The starting design was an antibody Fv with no well-defined position on its target, Group-specific protein. All structures and binding effects described here were computed, and none was tested by experiment.

Target sequence: MLKVQIDETEFQRLCRDRIADLVKEVEAELVFWDSAELKKRTCMSWNTIQELFFFDPRFPKRKIGSKWYFPARETRRFLEQWLIEQPML

Starting design: VH: QVQLVQSGAEVKKPGSSVKVSCKASGYTFTSYFISWVRQAPGQGLEYLGYIVPGDDMINYNEKFKGRVTITADKSTSTAYMELSSLRSEDTAVYYCARNLEERGVFTGLDVWGQGTMVTVSS VL: DVVMTQSPLSLPVTLGQPASISCRSSQSLLYGNIDNALNWFQQRPGQSPRRLIYKVSDRDSGVPDRFSGSGSGTDFTLKISRVEAEDVGVYYCMQQRHLPMTFGQGTKLEIK

The two are predicted to dock like this:
Amino acid sequence: MLKVQIDETEFQRLCRDRIADLVKEVEAELVFWDSAELKKRTCMSWNTIQELFFFDPRFPKRKIGSKWYFPARETRRFLEQWLIEQPML
Amino acid sequence: QVQLVQSGAEVKKPGSSVKVSCKASGYTFTSYFISWVRQAPGQGLEYLGYIVPGDDMINYNEKFKGRVTITADKSTSTAYMELSSLRSEDTAVYYCARNLEERGVFTGLDVWGQGTMVTVSS
Amino acid sequence: DVVMTQSPLSLPVTLGQPASISCRSSQSLLYGNIDNALNWFQQRPGQSPRRLIYKVSDRDSGVPDRFSGSGSGTDFTLKISRVEAEDVGVYYCMQQRHLPMTFGQGTKLEIK
């Protein structure tokens, strides 16, 4: 069973970070995200990302040099589809 | 040729720490995960954690409750696993293994080190 | 933790005969409808484990075609079509869908 648990403090942080990201998106659009941007835009820790979707075969990740990069538009589309697939209570 | 070469066997007392090294060669060190797995004598395999060298992405098996520290040194292409507060049940062969990621697919543990015997006895 | 259960734990086989090893997970290994998180390893006596099968059914480089993997969801099988003397060892399944990664107990294959 895939279990998605977000504590209340983490959820509040997620919401605030997403509002800041929307303002940034109005001003500029990134071509790709680095690891820090992925965490910022999802409001998730690395442990959460690893547990939930990092290893999903559909997740568009690329290793360039020593760092992971995520094409911004493809990653957004993946995350939207992934969220729809999560169990609803 | 892809190789993972581990440090030599160690004998340790309970309560001490051990640090096992795993030197990679034959591939781009920062492109793959390094995982650590152990095997107690006559027993099966148990996962300890992994690291992505060059990134701050690390995962630990919670069963070890903070006793395991995994690090990597890009300049020497070497991964390390340190296990602290050793107990007799930590006696095992410790392996490093490379995790293969292929076209967005995580396919696990394609190359293994030779193993490092760690014996914990008083 | 996801429990991986192998059957049988001991598998004596006559040379040239087929062998089959079952691996069952306590939770589904699917990512959505994609099933690729199950791997098989061989450990010959005195050696490190060696990957045989990844993504449920893909043979690793240099693995003979007499080895095949199949299954989906929670039930997986490794088959050896004709057992040879060099196949002696312990076989492990491993799942990578759920953290921590977990292994089956192992199946010891022996020649009768």
């Amino acid at each position: 069973m895939l279990k998605v648990q977000i504590d209340e403090t983490e959820f509040q942080r997620l919401c605030r970070d997403r509002i800041a990201d929307l303002v940034k998106e109005v001003e500029a659009e990134l071509v790709f995200w680095d690891s820090a941007e992925l965490k910022k835009r999802t409001c998730m820790s690395w442990n959460t990302i690893q547990e939930l979707f990092f290893f999903d075969p559909r997740f568009p990740k690329r290793k360039i040099g020593s760092k992971w990069y995520f094409p911004a538009r493809e990653t957004r589309r993946f995350l939207e589809q992934w969220l729809i697939e999560q169990p609803m209570l | 040729q892809v190789q993972l070469v581990q440090s030599g066997a160690e004998v340790k007392k309970p309560g001490s720490s051990v640090k096992v090294s795993c030197k990679a060669s034959g591939y781009t060190f920062t492109s793959y995960f390094i995982s650590w797995v152990r095997q107690a004598p006559g027993q099966g395999l148990e996962y300890l954690g992994y690291i992505v060298p060059g990134d701050d992405m690390i995962n630990y098996n919670e069963k070890f409750k903070g006793r395991v520290t995994i690090t990597a040194d890009k300049s020497t292409s070497t991964a390390y696993m340190e296990l602290s507060s050793l107990r007799s049940e930590d006696t095992a062969v410790y392996y490093c293994a490379r995790n293969l990621e292929e076209r967005g697919v995580f396919t696990g543990l394609d190359v293994w080190g030779q193993g490092t015997m760690v014996t914990v006895s008083s | 933790d996801v429990v991986m259960t192998q059957s049988p734990l001991s598998l004596p086989v006559t040379l040239g005969q087929p062998a089959s090893i079952s691996c069952r997970s306590s939770q589904s290994l699917l990512y959505g409808n994609i099933d690729n998180a199950l791997n098989w390893f061989q450990q010959r006596p005195g050696q490190s484990p060696r990957r045989l099968i990844y993504k449920v059914s893909d043979r690793d480089s240099g693995v003979p075609d007499r080895f095949s993997g199949s299954g989906s969801g929670t039930d997986f099988t490794l088959k050896i079509s004709r057992v040879e003397a060099e196949d002696v060892g312990v076989y492990y399944c491993m799942q990578q869908r759920h953290l921590p990664m977990t292994f089956g107990q192992g199946t010891k294959l022996e020649i009768k």

Binder residues are marked HC (heavy chain) or LC (light chain), and unmarked residues belong to the target. Numbering runs sequentially along each chain.

## Variant 1

Phenylalanine in place of HC Met57, with glutamine in place of LC Gly32, gave a predicted improvement. In the pose that emerged, the CDR-H2 phenylalanine lay against target Ser35, Trp46, Phe54 and Trp68, a largely aromatic patch suited to a nonpolar side chain. The CDR-L1 glutamine met Pro57. Both edits were kept, forming the baseline, or best design so far.

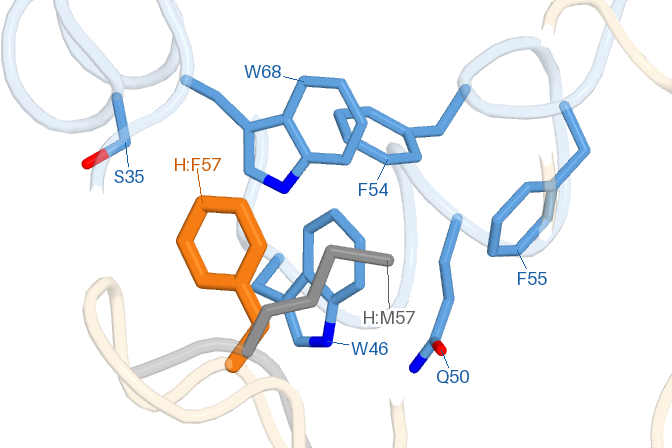
Phenylalanine (new, orange) in place of HC Met57 (old, gray), with target Trp46, Phe54 and Trp68 in blue. Here and below, any dashes link polar atoms that lie close in one sampled model; some don't hold up in repeat predictions, and the text doesn't count them.

## Variant 2

Tyrosines in place of HC Asp55 and HC Phe57 seemed to hurt modeled binding badly. The aspartate had rested against Lys67 and Trp68 and hydrogen-bonded to the latter's backbone, an arrangement a bulky phenol probably could not reproduce. No reliable pose remained.

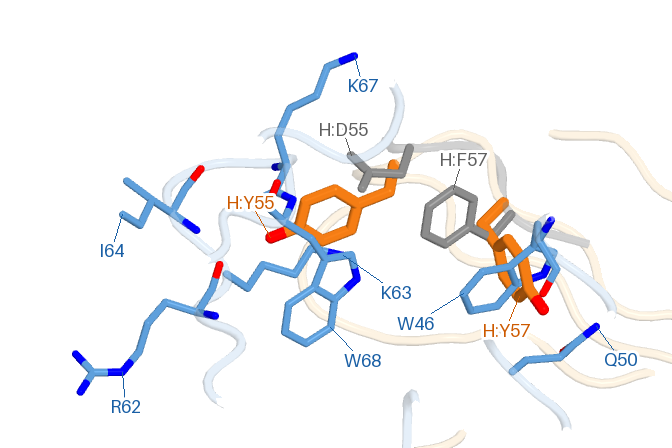
Tyrosines in place of HC Asp55 and HC Phe57, overlaid on the baseline pose near Trp46, Lys67 and Trp68.

## Variant 3

With serine in place of HC Gly54 and methionine in place of HC Phe57, the binder was predicted to bind worse. Its placement became uncertain. The glycine had grazed Ser66 and Lys67; adding a side chain may have strained the loop, although the ring facing the aromatic patch was also gone.

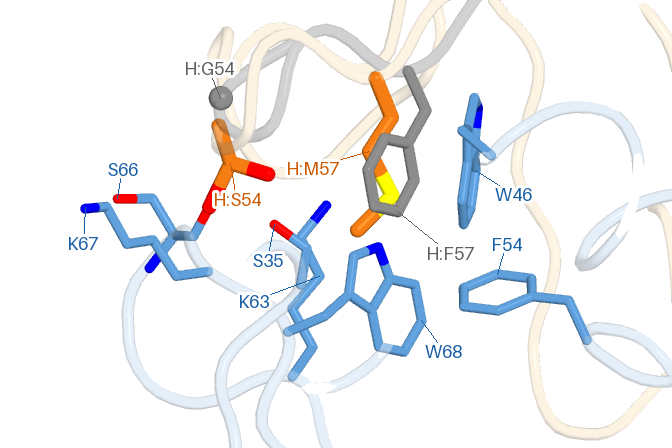
Serine in place of HC Gly54 and methionine in place of HC Phe57, near Trp46, Ser66 and Lys67.

## Variant 4

Leucine in place of HC Val52, lysine in place of HC Asp55 and tryptophan in place of HC Glu101 left a much weaker predicted binder. The valine had only brushed Lys63 and Trp68, while the CDR-H3 glutamate had touched Phe55 and formed a salt bridge with Lys61. The pose was unresolved, but losing acids and adding a base plausibly suited this lysine-rich surface poorly.

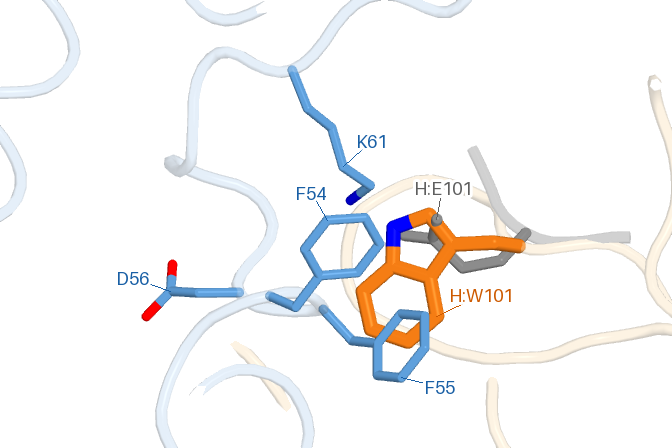
Tryptophan in place of HC Glu101, overlaid on the baseline pose near Phe55 and Lys61.

## Variant 5

For phenylalanine in place of HC Glu101 with glutamate in place of LC Gln32, the modeled interface bound far worse. Lys61 lost its charged partner, and the neutral amide beside Pro57 became an acid, which is costlier to bury. Without a dependable pose, either could have been responsible.

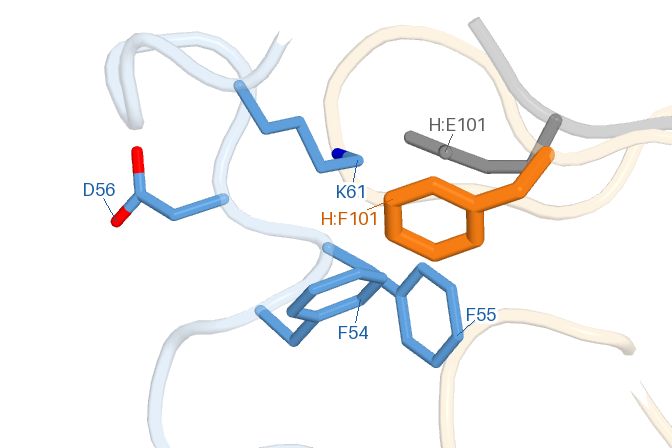
Phenylalanine in place of HC Glu101, overlaid on the baseline pose near Phe55 and Lys61.

## Variant 6

Methionine in place of HC Phe57, with proline in place of HC Phe106, gave a predicted impairment. The edits removed rings from the aromatic patch and from Phe55, respectively, and no clear pose survived. Proline may also have constrained CDR-H3.

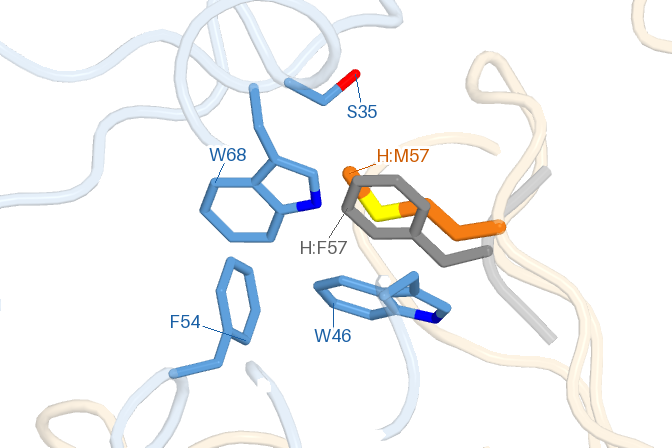
Methionine in place of HC Phe57, near Trp46, Phe54 and Trp68.

## Variant 7

Aspartate in place of HC Asn59 and valine in place of HC Gly104 appeared to hurt computed binding severely. The asparagine had leaned on Gln50, and the glycine had skimmed Phe55 and Pro57. A new charge or a stiffer loop might have been at fault, but the pose was too uncertain to tell.

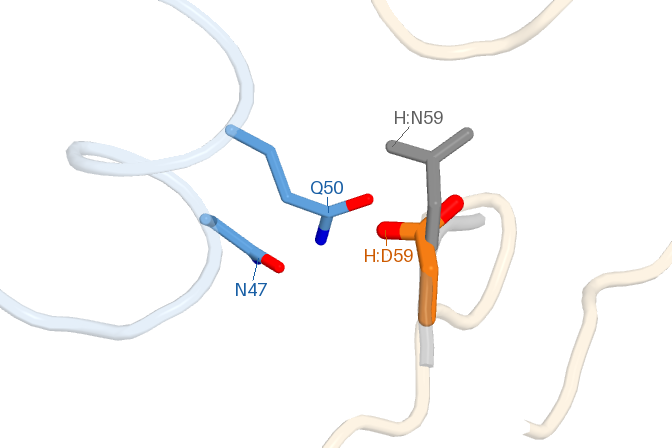
Aspartate in place of HC Asn59, near Asn47 and Gln50.

## Variant 8

With methionine in place of HC Phe57 and arginine in place of HC Glu101, the binder was expected to bind far worse. It found no settled position. Besides the loss of a ring, reversing the charge opposite Lys61 probably turned attraction into repulsion.

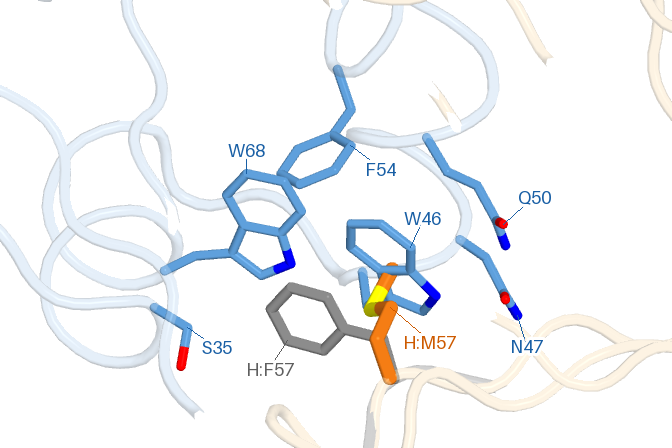
Methionine in place of HC Phe57, overlaid on the baseline pose near Trp46, Phe54 and Trp68.

## Variant 9

Alanine in place of HC Glu101, tyrosine in place of HC Arg103 and asparagine in place of LC Gln32 left predicted binding about the same. The Lys61 salt bridge disappeared, as did the contact of HC Phe106 with Phe55, but so did a close approach of like charges at Arg62. The tyrosine met Pro57, and the asparagine hydrogen-bonded to Asp56 and the Leu52 backbone. Gains apparently offset losses, and variant 1 remained the baseline.

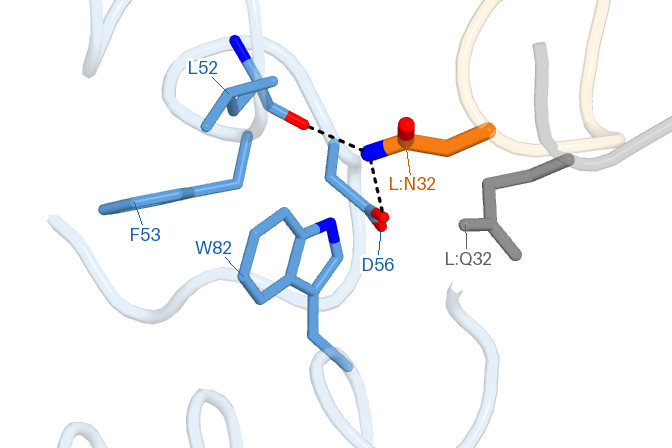
Asparagine in place of LC Gln32, near Leu52 and Asp56, with the baseline overlaid on the new pose.

## Variant 10

For methionine in place of HC Phe57 with phenylalanine in place of LC Met101, the modeled interface bound better. The flexible methionine kept Trp46 and Phe54 as neighbors and exchanged Ser35 and Trp68 for Gln50. HC Tyr50 and the HC Ile58 backbone switched from Trp46 to Gln50, and LC Ile34 reached Pro57. Neither residue at LC position 101 touched the target steadily, so any contribution there was presumably indirect. Both edits entered the baseline.

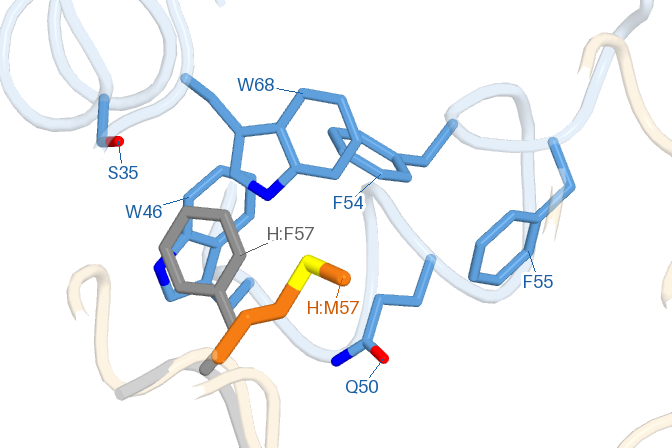
Methionine in place of HC Phe57, near Trp46, Gln50 and Phe54.

## Variant 11

Leucine in place of HC Phe33, aspartate in place of HC Val52 and phenylalanine in place of HC Asn99 gave a large predicted improvement. Where valine had simply rested on Trp68, aspartate hydrogen-bonded to it and formed a salt bridge with Lys63. The leucine gave up contact with Phe55, while the new phenylalanine engaged that ring, as the asparagine had not.

The pose shifted, trading several CDR-H2 backbone hydrogen bonds for CDR-H3 backbone bonds to Lys61 and Arg62. No edit could be credited alone, and all three joined the baseline.

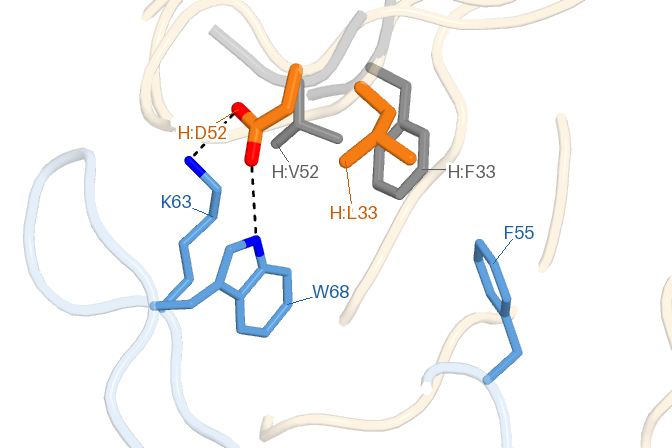
Aspartate in place of HC Val52 and leucine in place of HC Phe33, near Phe55, Lys63 and Trp68.

## Variant 12

Leucine in place of HC Gly54 and phenylalanine in place of HC Glu101 seemed to hurt modeled binding greatly. The binder adopted a different pose, losing the glycine's backbone hydrogen bond to Lys67. The phenylalanine lay on Phe55, whereas the glutamate had lain on Trp68; the added aromatic contact apparently could not pay for the rearrangement.

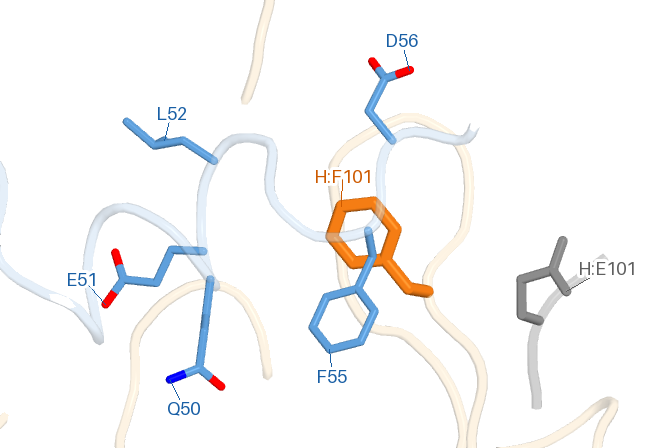
Phenylalanine in place of HC Glu101, near Phe55 and Asp56, with the baseline overlaid on the new pose.

## Variant 13

With glutamate in place of HC Gly104 and methionine in place of HC Phe106, the binder was predicted to bind far worse. The phenylalanine had nestled among Phe54, Phe55, Lys61 and Trp68, whereas methionine merely grazed Phe55. The glutamate hardly reached Pro57, and the loop's backbone bonds to Lys61 and Arg62 vanished, suggesting that CDR-H3 had lost its fit.

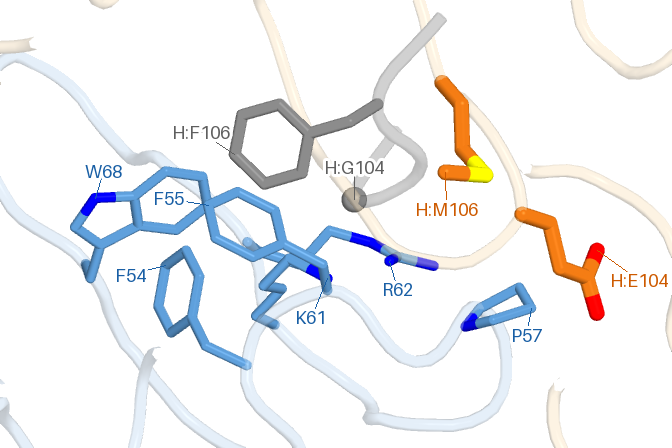
Glutamate in place of HC Gly104 and methionine in place of HC Phe106, near Phe55, Pro57 and Lys61.

## Variant 14

Tyrosine in place of HC Asp55 and histidine in place of LC Tyr31 left a weaker predicted binder. The aspartate's hydrogen bonds to Ser35 and the Trp68 backbone were lost, and its replacement made no lasting contact. The shorter histidine still touched Asp56 and Pro57 but lost both packing and a backbone hydrogen bond at Phe55. New bonds from HC Asp56 to Trp46 and Trp68 may have compensated in part.

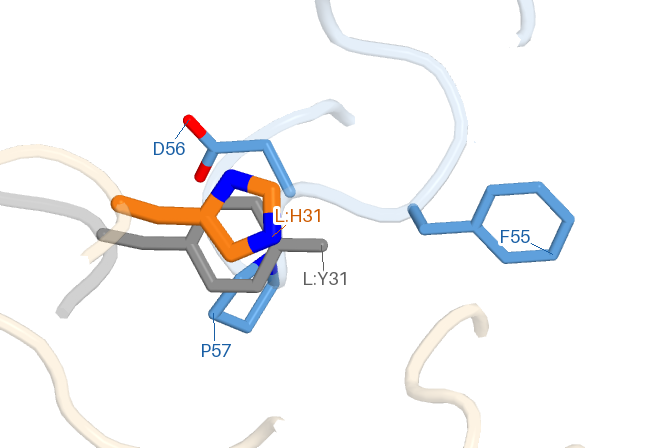
Histidine in place of LC Tyr31, near Phe55, Asp56 and Pro57.

## Variant 15

For tyrosine in place of HC Arg103 with valines in place of HC Phe106 and LC Phe101, the computed interface bound far worse. Both phenylalanines had contacted Phe55 in the baseline, and neither valine held the target, probably for lack of reach. The tyrosine met Pro60 and traded a backbone bond with Arg62 for one with Lys61, while HC Val105 and LC Ile34 left Pro57.

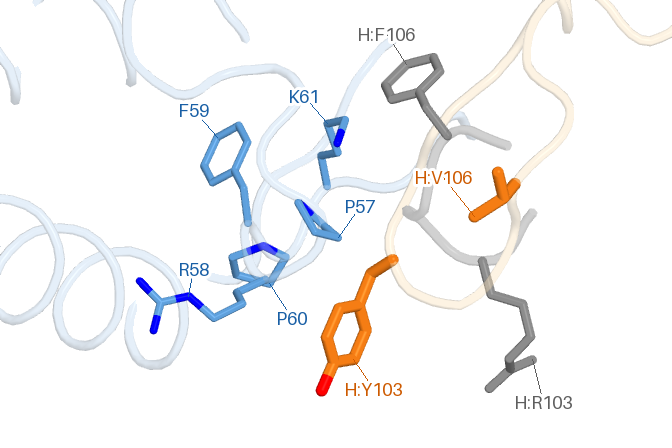
Tyrosine in place of HC Arg103 and valine in place of HC Phe106, near Pro60 and Lys61, with the baseline overlaid on the new pose.

## Variant 16

Asparagine in place of HC Ser31, serine in place of HC Gly54 and glutamate in place of LC Tyr31 gave a large predicted impairment. No trustworthy pose remained. HC Ser31 had only skirted Lys63 and Gly65, so likelier causes were losing the glycine bonded to Lys67, or replacing a well-packed ring with an acid beside Asp56.

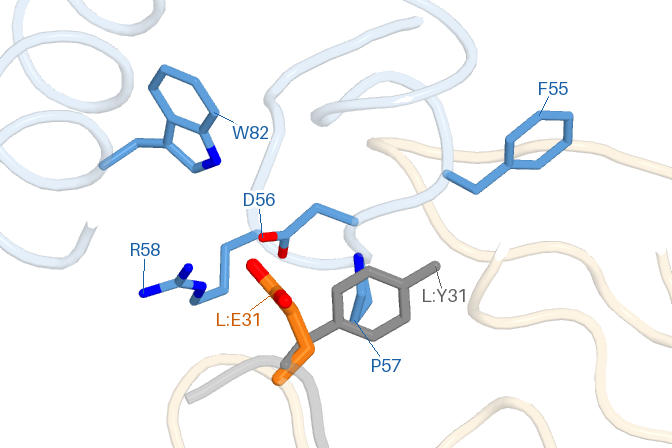
Glutamate in place of LC Tyr31, overlaid on the baseline pose near Phe55, Asp56 and Pro57.

## What the target favored

Variant 11 was the best design overall, predicted to bind far better than the start, with moderate confidence in its interface. It carried HC Leu33, HC Asp52, HC Phe99, LC Gln32 and LC Phe101, with HC Met57 restored.

Final design: VH: QVQLVQSGAEVKKPGSSVKVSCKASGYTFTSYLISWVRQAPGQGLEYLGYIDPGDDMINYNEKFKGRVTITADKSTSTAYMELSSLRSEDTAVYYCARFLEERGVFTGLDVWGQGTMVTVSS VL: DVVMTQSPLSLPVTLGQPASISCRSSQSLLYQNIDNALNWFQQRPGQSPRRLIYKVSDRDSGVPDRFSGSGSGTDFTLKISRVEAEDVGVYYCMQQRHLPFTFGQGTKLEIK

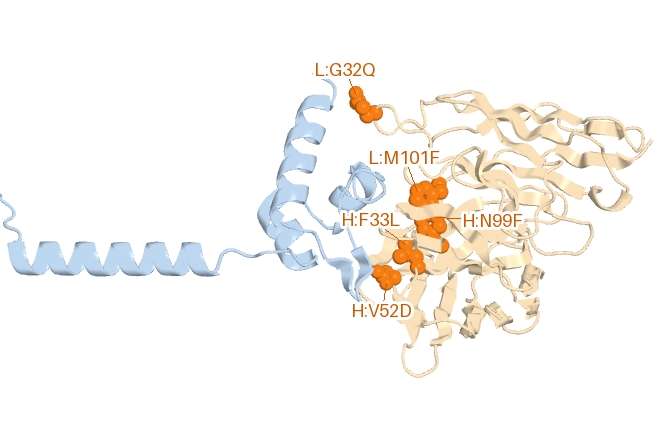
The final complex, with the target pale blue, the binder pale orange and side chains differing from the start as orange spheres.

The predictions favored aromatic side chains around target Phe55, supplied by HC Tyr50, HC Phe99, HC Phe106, LC Tyr31 and LC Phe101. Nonpolar residues covered the adjoining surface: HC Val105 and LC Ile34 at Pro57, and methionine or phenylalanine at HC position 57 against Trp46 and Phe54. Along the target's strands, the preferred partners were short acids, HC Asp52 at Lys63 and HC Asp55 at Trp68, together with HC Gly54 and HC Gly104, whose backbones bonded to Lys67 and Lys61.

Because edits came in groups, individual penalties remained inferences. The models disfavored variants that replaced those glycines, removed the ring of HC Phe106, exchanged LC Tyr31 for a smaller or acidic residue, or put bulky or positively charged side chains at HC positions 55 and 101.